Mutating a minibinder against GrpE

The target was protein GrpE: MLKKQKISKDLSIDQLKEQLARSRADYQNLEKRIDQQRQLFITLATSTIISKMIEILDDLYLTQSHLKDQGLEIAINKFIAVLKAEGLEEIPADSQEFDPNLMECLEVQKGNQNQVLEVKKKGYKLNGQVIRPAQVVVGKQSN

The starting binder was a 68-residue minibinder: MKENREEIRRVIERFMEYFYILIYIAFVIKRLSKGKKGNKYAKKIEKKAKKLKKEILKLLIFFLKDFN

Here is the predicted structure of the unmutated complex.
């Protein structure tokens, strides 16, 4: 096999020290980039997992609306507390003025102008960032 | 390097805790249900939680390959 690179026997100690310093710097830069990529991936993976938990939370609310059990309510509240500790916040939408930055209008019905009449699906922020807008019905007055 | 590995481990452990909470809630729903409607809700939640567990485990496997 051919050697990939040949180091000259004539290299001075100062030249070898310079090559070592450059190699150490290159290694440190590579480590920094890898760490930055890992941090970005963790943030994205966390957001993805939390978004899927929000979908399950929707199902839990629906289940509780039918069962109306105090023990289940306590268990659901424990799950919500865990999500809040991760930085999850519910977007207040019920009886609020429609805000397209936080909400998505699914339909318009007769009612108070530009007011949220019904929340079809709850919206959430994660660490201040909207990860799912509230899905709402918005009022429109006739004439 | 060692700090990143512990951070990732803590994230995975938190996600597994959330999975166990959801399985417990599904168990509670099954116990409280007397009809097909309650079992339907419990099965739906359990199915979604198990799917989430698979995704969490895929993340764990991916990160373990990065830790030497």
């Amino acid at each position: 096999m051919l050697k990939k690179q040949k180091i000259s026997k004539d290299l001075s100690i100062d030249q070898l020290k310079e090559q070592l310093a450059r190699s150490r710097a290159d290694y440190q830069n590579l480590e920094k980039r890898i760490d930055q990529q890992r941090q970005l991936f963790i943030t994205l993976a966390t957001s993805t997992i939390i978004s899927k938990m929000i979908e399950i939370l929707d199902d839990l609310y629906l289940t509780q609306s039918h069962l109306k059990d105090q023990g289940l309510e306590i268990a659901i509240n424990k799950f919500i507390a865990v999500l809040k500790a991760e930085g999850l916040e519910e977007i207040p939408a019920d009886s609020q003025e429609f805000d397209p930055n936080l909400m998505e209008c699914l339909e318009v019905q007769k009612g108070n102008q530009n007011q949220v009449l019904e929340v079809k699906k709850k919206g959430y922020k994660l660490n201040g960032q909207v990860i799912r807008p509230a899905q709402v019905v918005v009022g429109k007055q006739s004439n | 390097m060692k700090e990143n590995r512990e951070e990732i481990r803590r994230v995975i452990e938190r996600f597994m805790e959330y999975f166990y909470i959801l399985i417990y809630i599904a168990f509670v729903i099954k116990r409280l249900s007397k009809g097909k409607k309650g079992n339907k809700y419990a099965k739906k939640i359990e199915k979604k939680a198990k799917k989430l567990k698979k995704e969490i485990l895929k993340l764990l496997i991916f990160f373990l390959k990065d830790f030497n």

All structures and outcomes here were computed rather than measured, so each effect on binding is a prediction.

The first step was L59I, in the binder's second helix, where Leu59 rested against the target's Phe41, Ala45 and Ile49. The result was a predicted gain, and this design became the reference, the one to beat. Ile59 kept Ala45 and Ile49, while the binder's Asn4, Glu7 and Ile56 picked up target Arg38, Ile42 and Ile49, respectively. Branching closer to the backbone may have let both helices settle better.

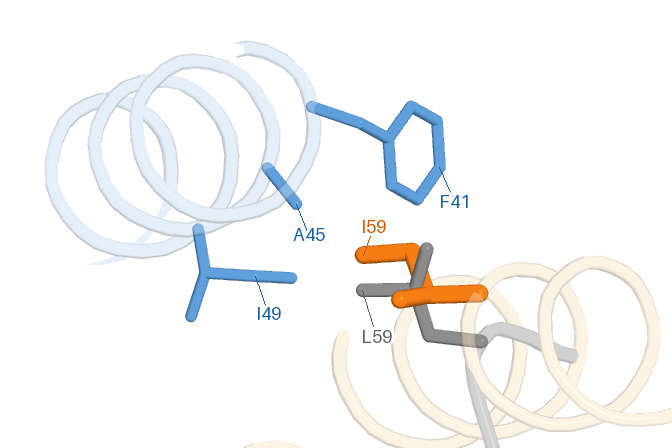
L59I is shown with the old side chain in gray, the new one in orange, and target Phe41, Ala45 and Ile49 in blue. Only one of the repeated predictions is pictured each time, with dashes for its possible hydrogen bonds; the text follows the consensus of the predictions, so the two can differ.

Next came K44R, at a second-helix lysine that formed a salt bridge with the target's Asp59. The modelled interaction was essentially unchanged, and the reference stood. Arginine made the same bridge, so either positive side chain seemed to serve.

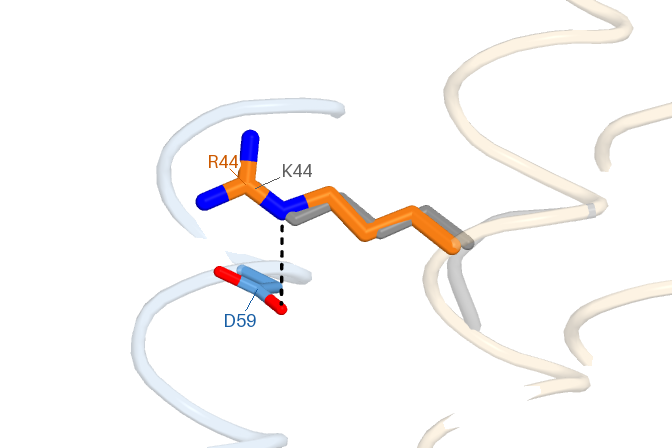
K44R is shown with target Asp59.

Y18F removed the hydroxyl from a first-helix tyrosine that touched target Met53, Val82 and Glu86 and hydrogen-bonded to that glutamate. A large predicted loss followed. Phenylalanine kept those neighbours and added target Phe79 and Leu83, but the hydrogen bond was gone. Extra nonpolar contact apparently could not replace it.

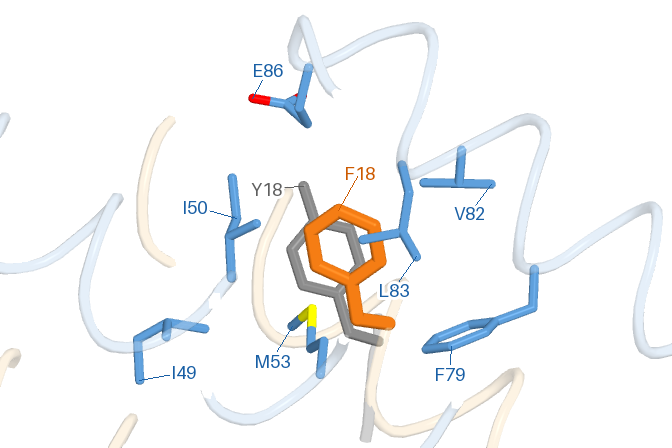
Y18F is shown among target residues including Met53, Phe79, Val82, Leu83 and Glu86.

F67M changed a ring at the end of the second helix that lay against target Arg38. Predicted binding stayed about level. Methionine found no lasting partner, which suggested that the ring's contact mattered little in this design.

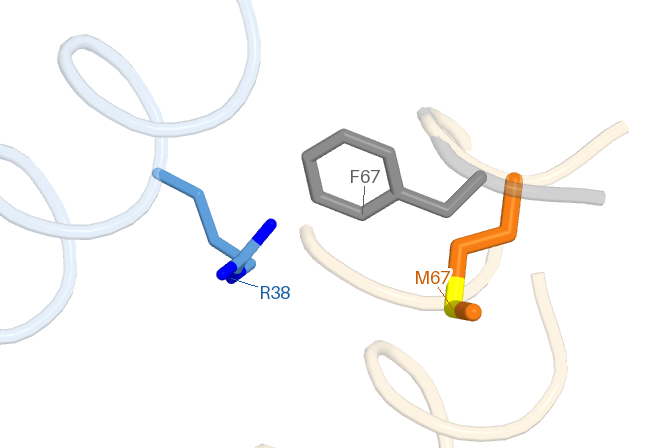
F67M is shown with target Arg38.

K48V replaced a second-helix lysine that lay along target Ile56 and formed a salt bridge with Asp59. The modelled interaction got much weaker. The binder could not be placed reliably, leaving no new contacts to interpret. Presumably a short, uncharged valine could supply neither the reach nor the charge of lysine.

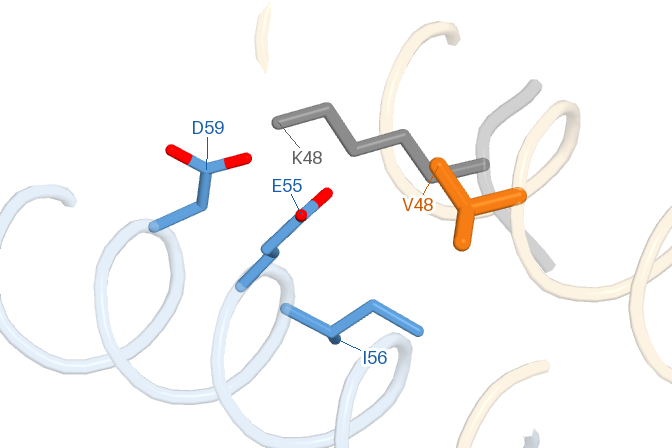
K48V is shown with target Glu55, Ile56 and Asp59.

In the first helix, I25W enlarged a residue that sat against the target's Leu60 and Ala75. This brought a large predicted loss. Tryptophan kept only Ala75, probably because its broad ring could not fit where isoleucine had.

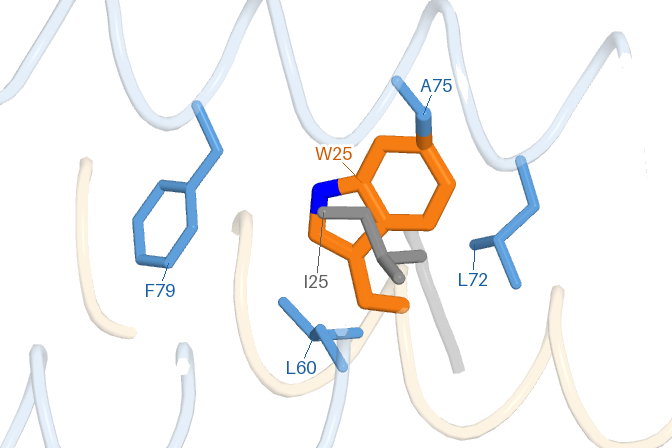
I25W is shown with target Leu60, Leu72, Ala75 and Phe79.

E55S shortened a second-helix glutamate that touched target Ile49 and Lys52. The prediction hardly moved. Serine still reached Lys52, so the negative charge appeared dispensable.

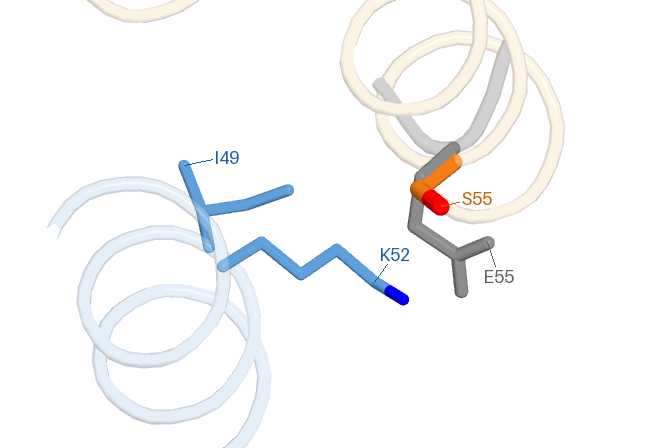
E55S is shown with target Ile49 and Lys52.

Near the start of the first helix, N4E replaced an asparagine that hydrogen-bonded to target Asp35 and leaned on Arg38. There was no clear predicted gain or loss. Glutamate stayed against Arg38 without the hydrogen bond, hinting that the bond contributed little.

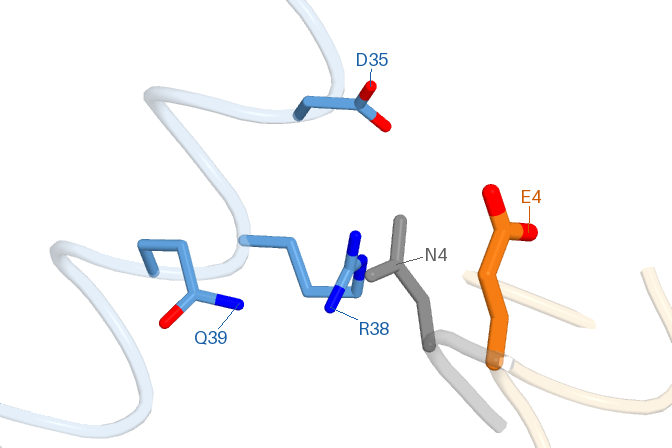
N4E is shown with target Asp35, Arg38 and Gln39.

N4S exchanged that same asparagine, the partner of target Asp35 and Arg38, for something smaller. Again the modelled interaction held steady. Serine likewise kept only Arg38, and the position looked tolerant of different polar side chains.

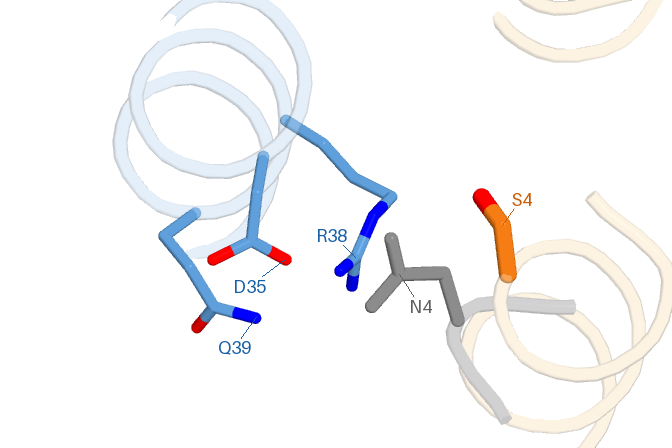
N4S is shown with target Asp35, Arg38 and Gln39.

The following step, L22G, removed a first-helix side chain nestled against the target's Ile56 and Phe79. Predicted binding fell sharply. Glycine made no consistent contact with the target. The mutation probably left a gap in the hydrophobic interface, and glycine's flexibility may also have loosened the helix.

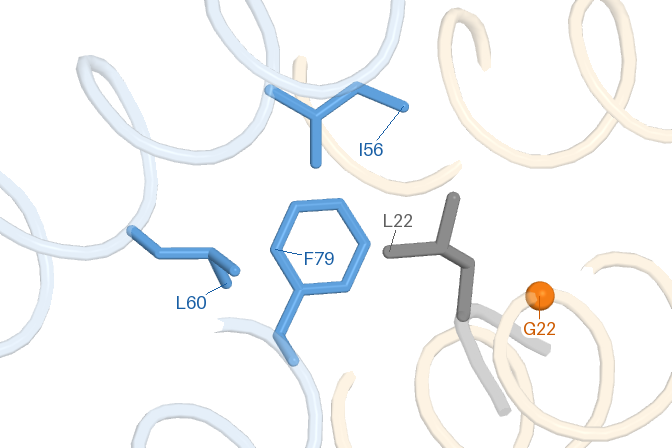
L22G is shown with target Ile56, Leu60 and Phe79.

E55H returned to the binder glutamate beside target Ile49 and Lys52. It came out about even with the reference in predicted binding. Histidine kept both neighbours and added target Thr48, while the binder's Ile8 and Ile56 lost their contacts with target Ile42 and Ile49. These shifts may have cancelled, or simply mattered little.

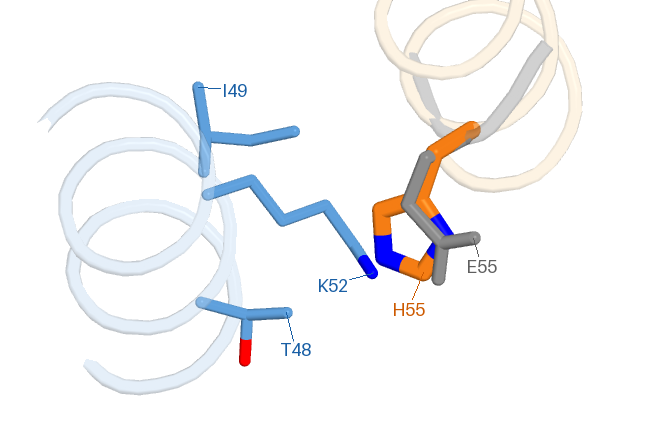
E55H is shown with target Thr48, Ile49 and Lys52.

E7I replaced a first-helix glutamate that hydrogen-bonded to target Gln39 and rested on Ile42. The modelled interaction got weaker. Isoleucine only grazed Ile42 and could not form the hydrogen bond, so it seemed to give up a polar contact for little in return.

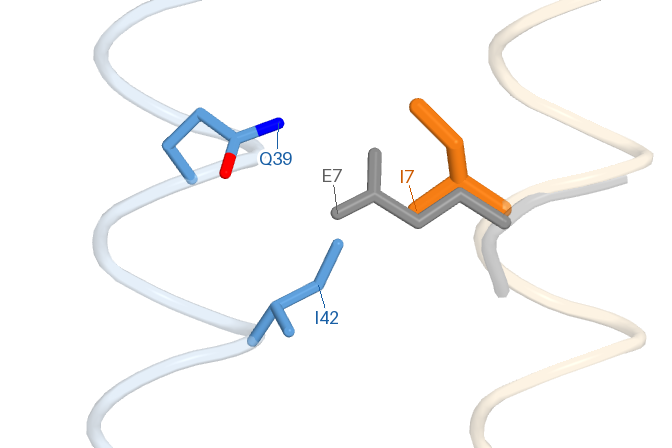
E7I is shown with target Gln39 and Ile42.

With E55W, the binder glutamate next to target Ile49 and Lys52 became tryptophan. The outcome was a predicted loss. The new ring merely brushed Ile49 and no longer met Lys52. Since serine and histidine had been tolerated, bulk was a likelier cause than the missing charge.

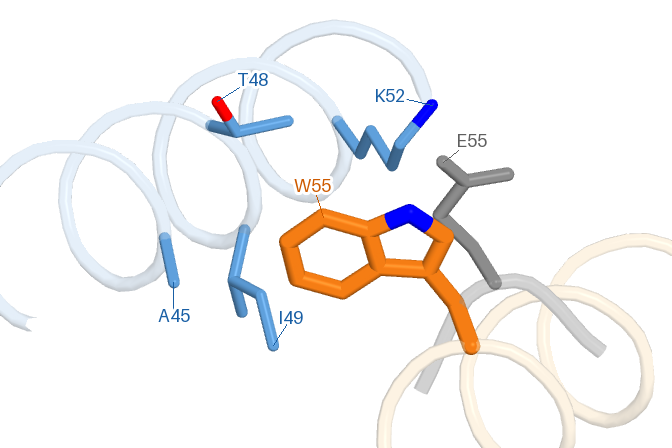
E55W is shown with target Ala45, Thr48, Ile49 and Lys52.

R14N changed the first-helix arginine that formed a salt bridge with target Glu86. Here the predicted loss was large. Asparagine, shorter and neutral, scarcely reached the glutamate. Together with Y18F, this pointed to Glu86 as an important polar anchor on the target.

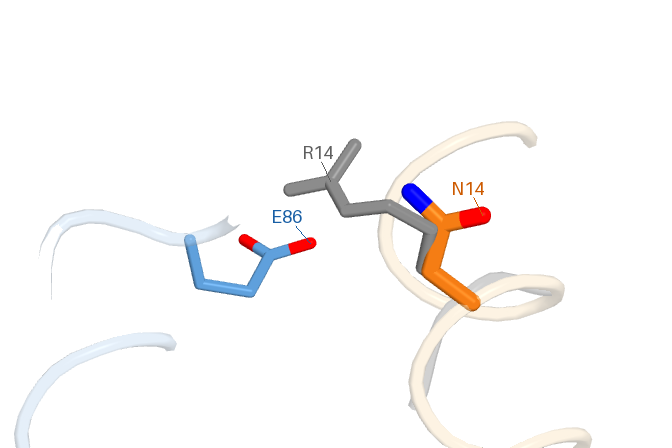
R14N is shown with target Glu86.

I56V trimmed one carbon from a second-helix isoleucine touching target Ile49. The modelled interaction became far weaker. Valine still touched Ile49; elsewhere, binder Phe15 gained target Met53 and binder Glu7 lost target Ile42. These contacts did not explain so large an effect.

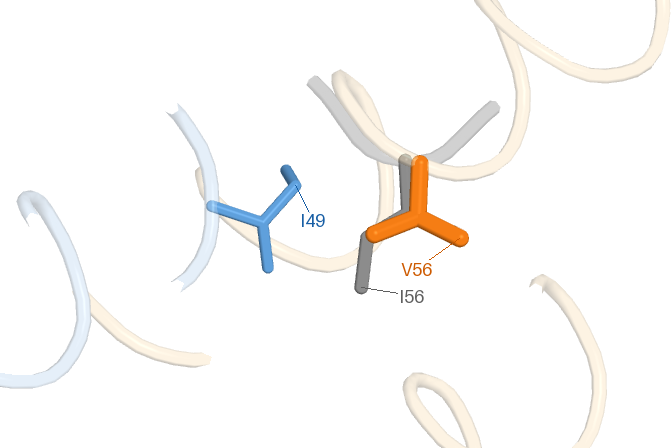
I56V is shown with target Ile49.

D66M, near the end of the second helix, replaced an aspartate that had no stable target contact in the reference. It gave a predicted gain and was carried forward with L59I as the new reference. Methionine had no stable contact either. However, binder Glu7 gained target Arg38 and binder Phe67 gained target Ile34, while the binder's Asn4 and Ile8 came away from target Arg38 and Ile42. The benefit was probably indirect, perhaps because methionine favors a helix more than aspartate does.

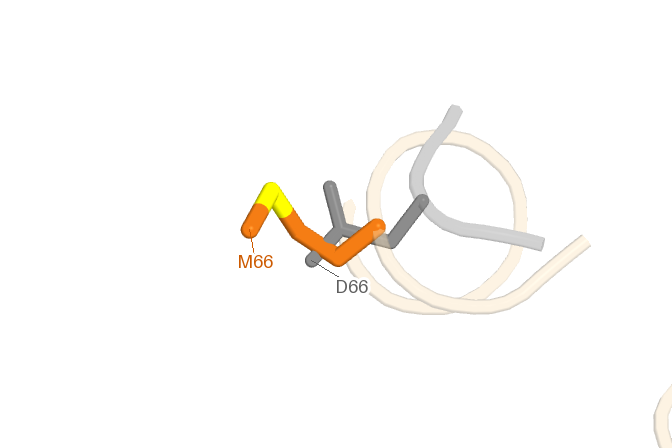
D66M is shown with no target residue near enough to be drawn.

Y41T replaced a second-helix tyrosine that lay against target Thr63 and His66 and hydrogen-bonded to the histidine. Against the new reference, predicted binding was much weaker. Threonine kept Thr63 but lost His66, and nearby the binder's Lys44 and Ile45 lost packing against target Asp59 and Ile56. New hydrogen bonds from binder Asn4 and Glu7 evidently did not make up for the tyrosine's reach.

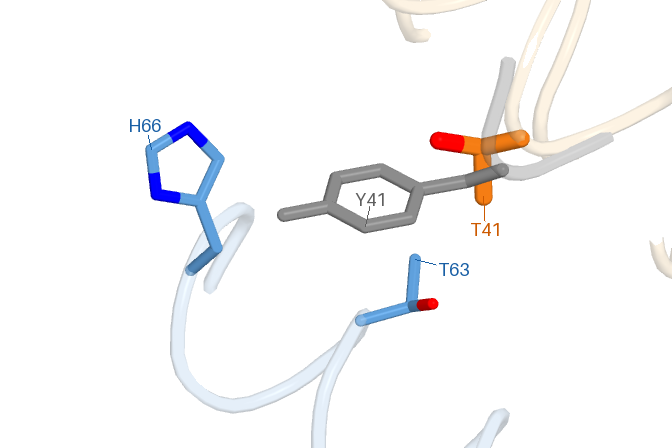
Y41T is shown with target Thr63 and His66.

F62T removed a second-helix ring that sat against target Phe41. The modelled interaction was about as strong as before, and the reference was kept. Threonine still touched Phe41, and the binder's Met66 now joined it, possibly filling in for the ring.

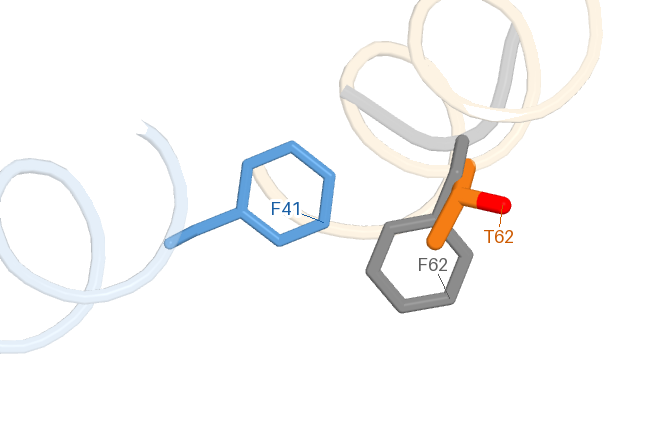
F62T is shown with target Phe41.

The best design overall carried L59I/D66M, a large predicted gain over the start, with a confidently modelled interface. In that model, binder Ile59 touched target Phe41 as well as Ala45 and Ile49.

Its sequence was: MKENREEIRRVIERFMEYFYILIYIAFVIKRLSKGKKGNKYAKKIEKKAKKLKKEILKILIFFLKMFN

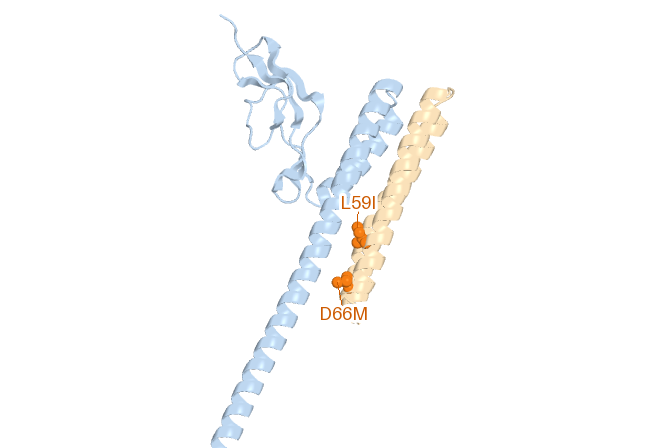
The whole final complex is shown with the target in pale blue, the binder in pale orange, and the side chains changed by L59I/D66M as orange spheres.

Taken together, the predictions favored a binder that laid well-fitted nonpolar side chains along GrpE's hydrophobic helical surface. That meant binder Leu22 against target Ile56 and Phe79, binder Ile25 against target Leu60 and Ala75, and isoleucines at binder positions 56 and 59 against target Ile49. They also favored long polar side chains as anchors: binder Arg14 and Tyr18 for target Glu86, binder Tyr41 for target His66, and binder Lys48, with lysine or arginine at 44, for target Asp59. Toward the binder's ends, they preferred glutamate to isoleucine at 7 and methionine to aspartate at 66.

Binder positions 4, 62 and 67 accepted the mutations tried, and 55 accepted serine or histidine. What the predictions argued against was shortening the anchors or removing their hydrogen-bonding groups, shrinking the binder's Leu22 or Ile56, and putting a side chain as bulky as tryptophan at 25 or 55.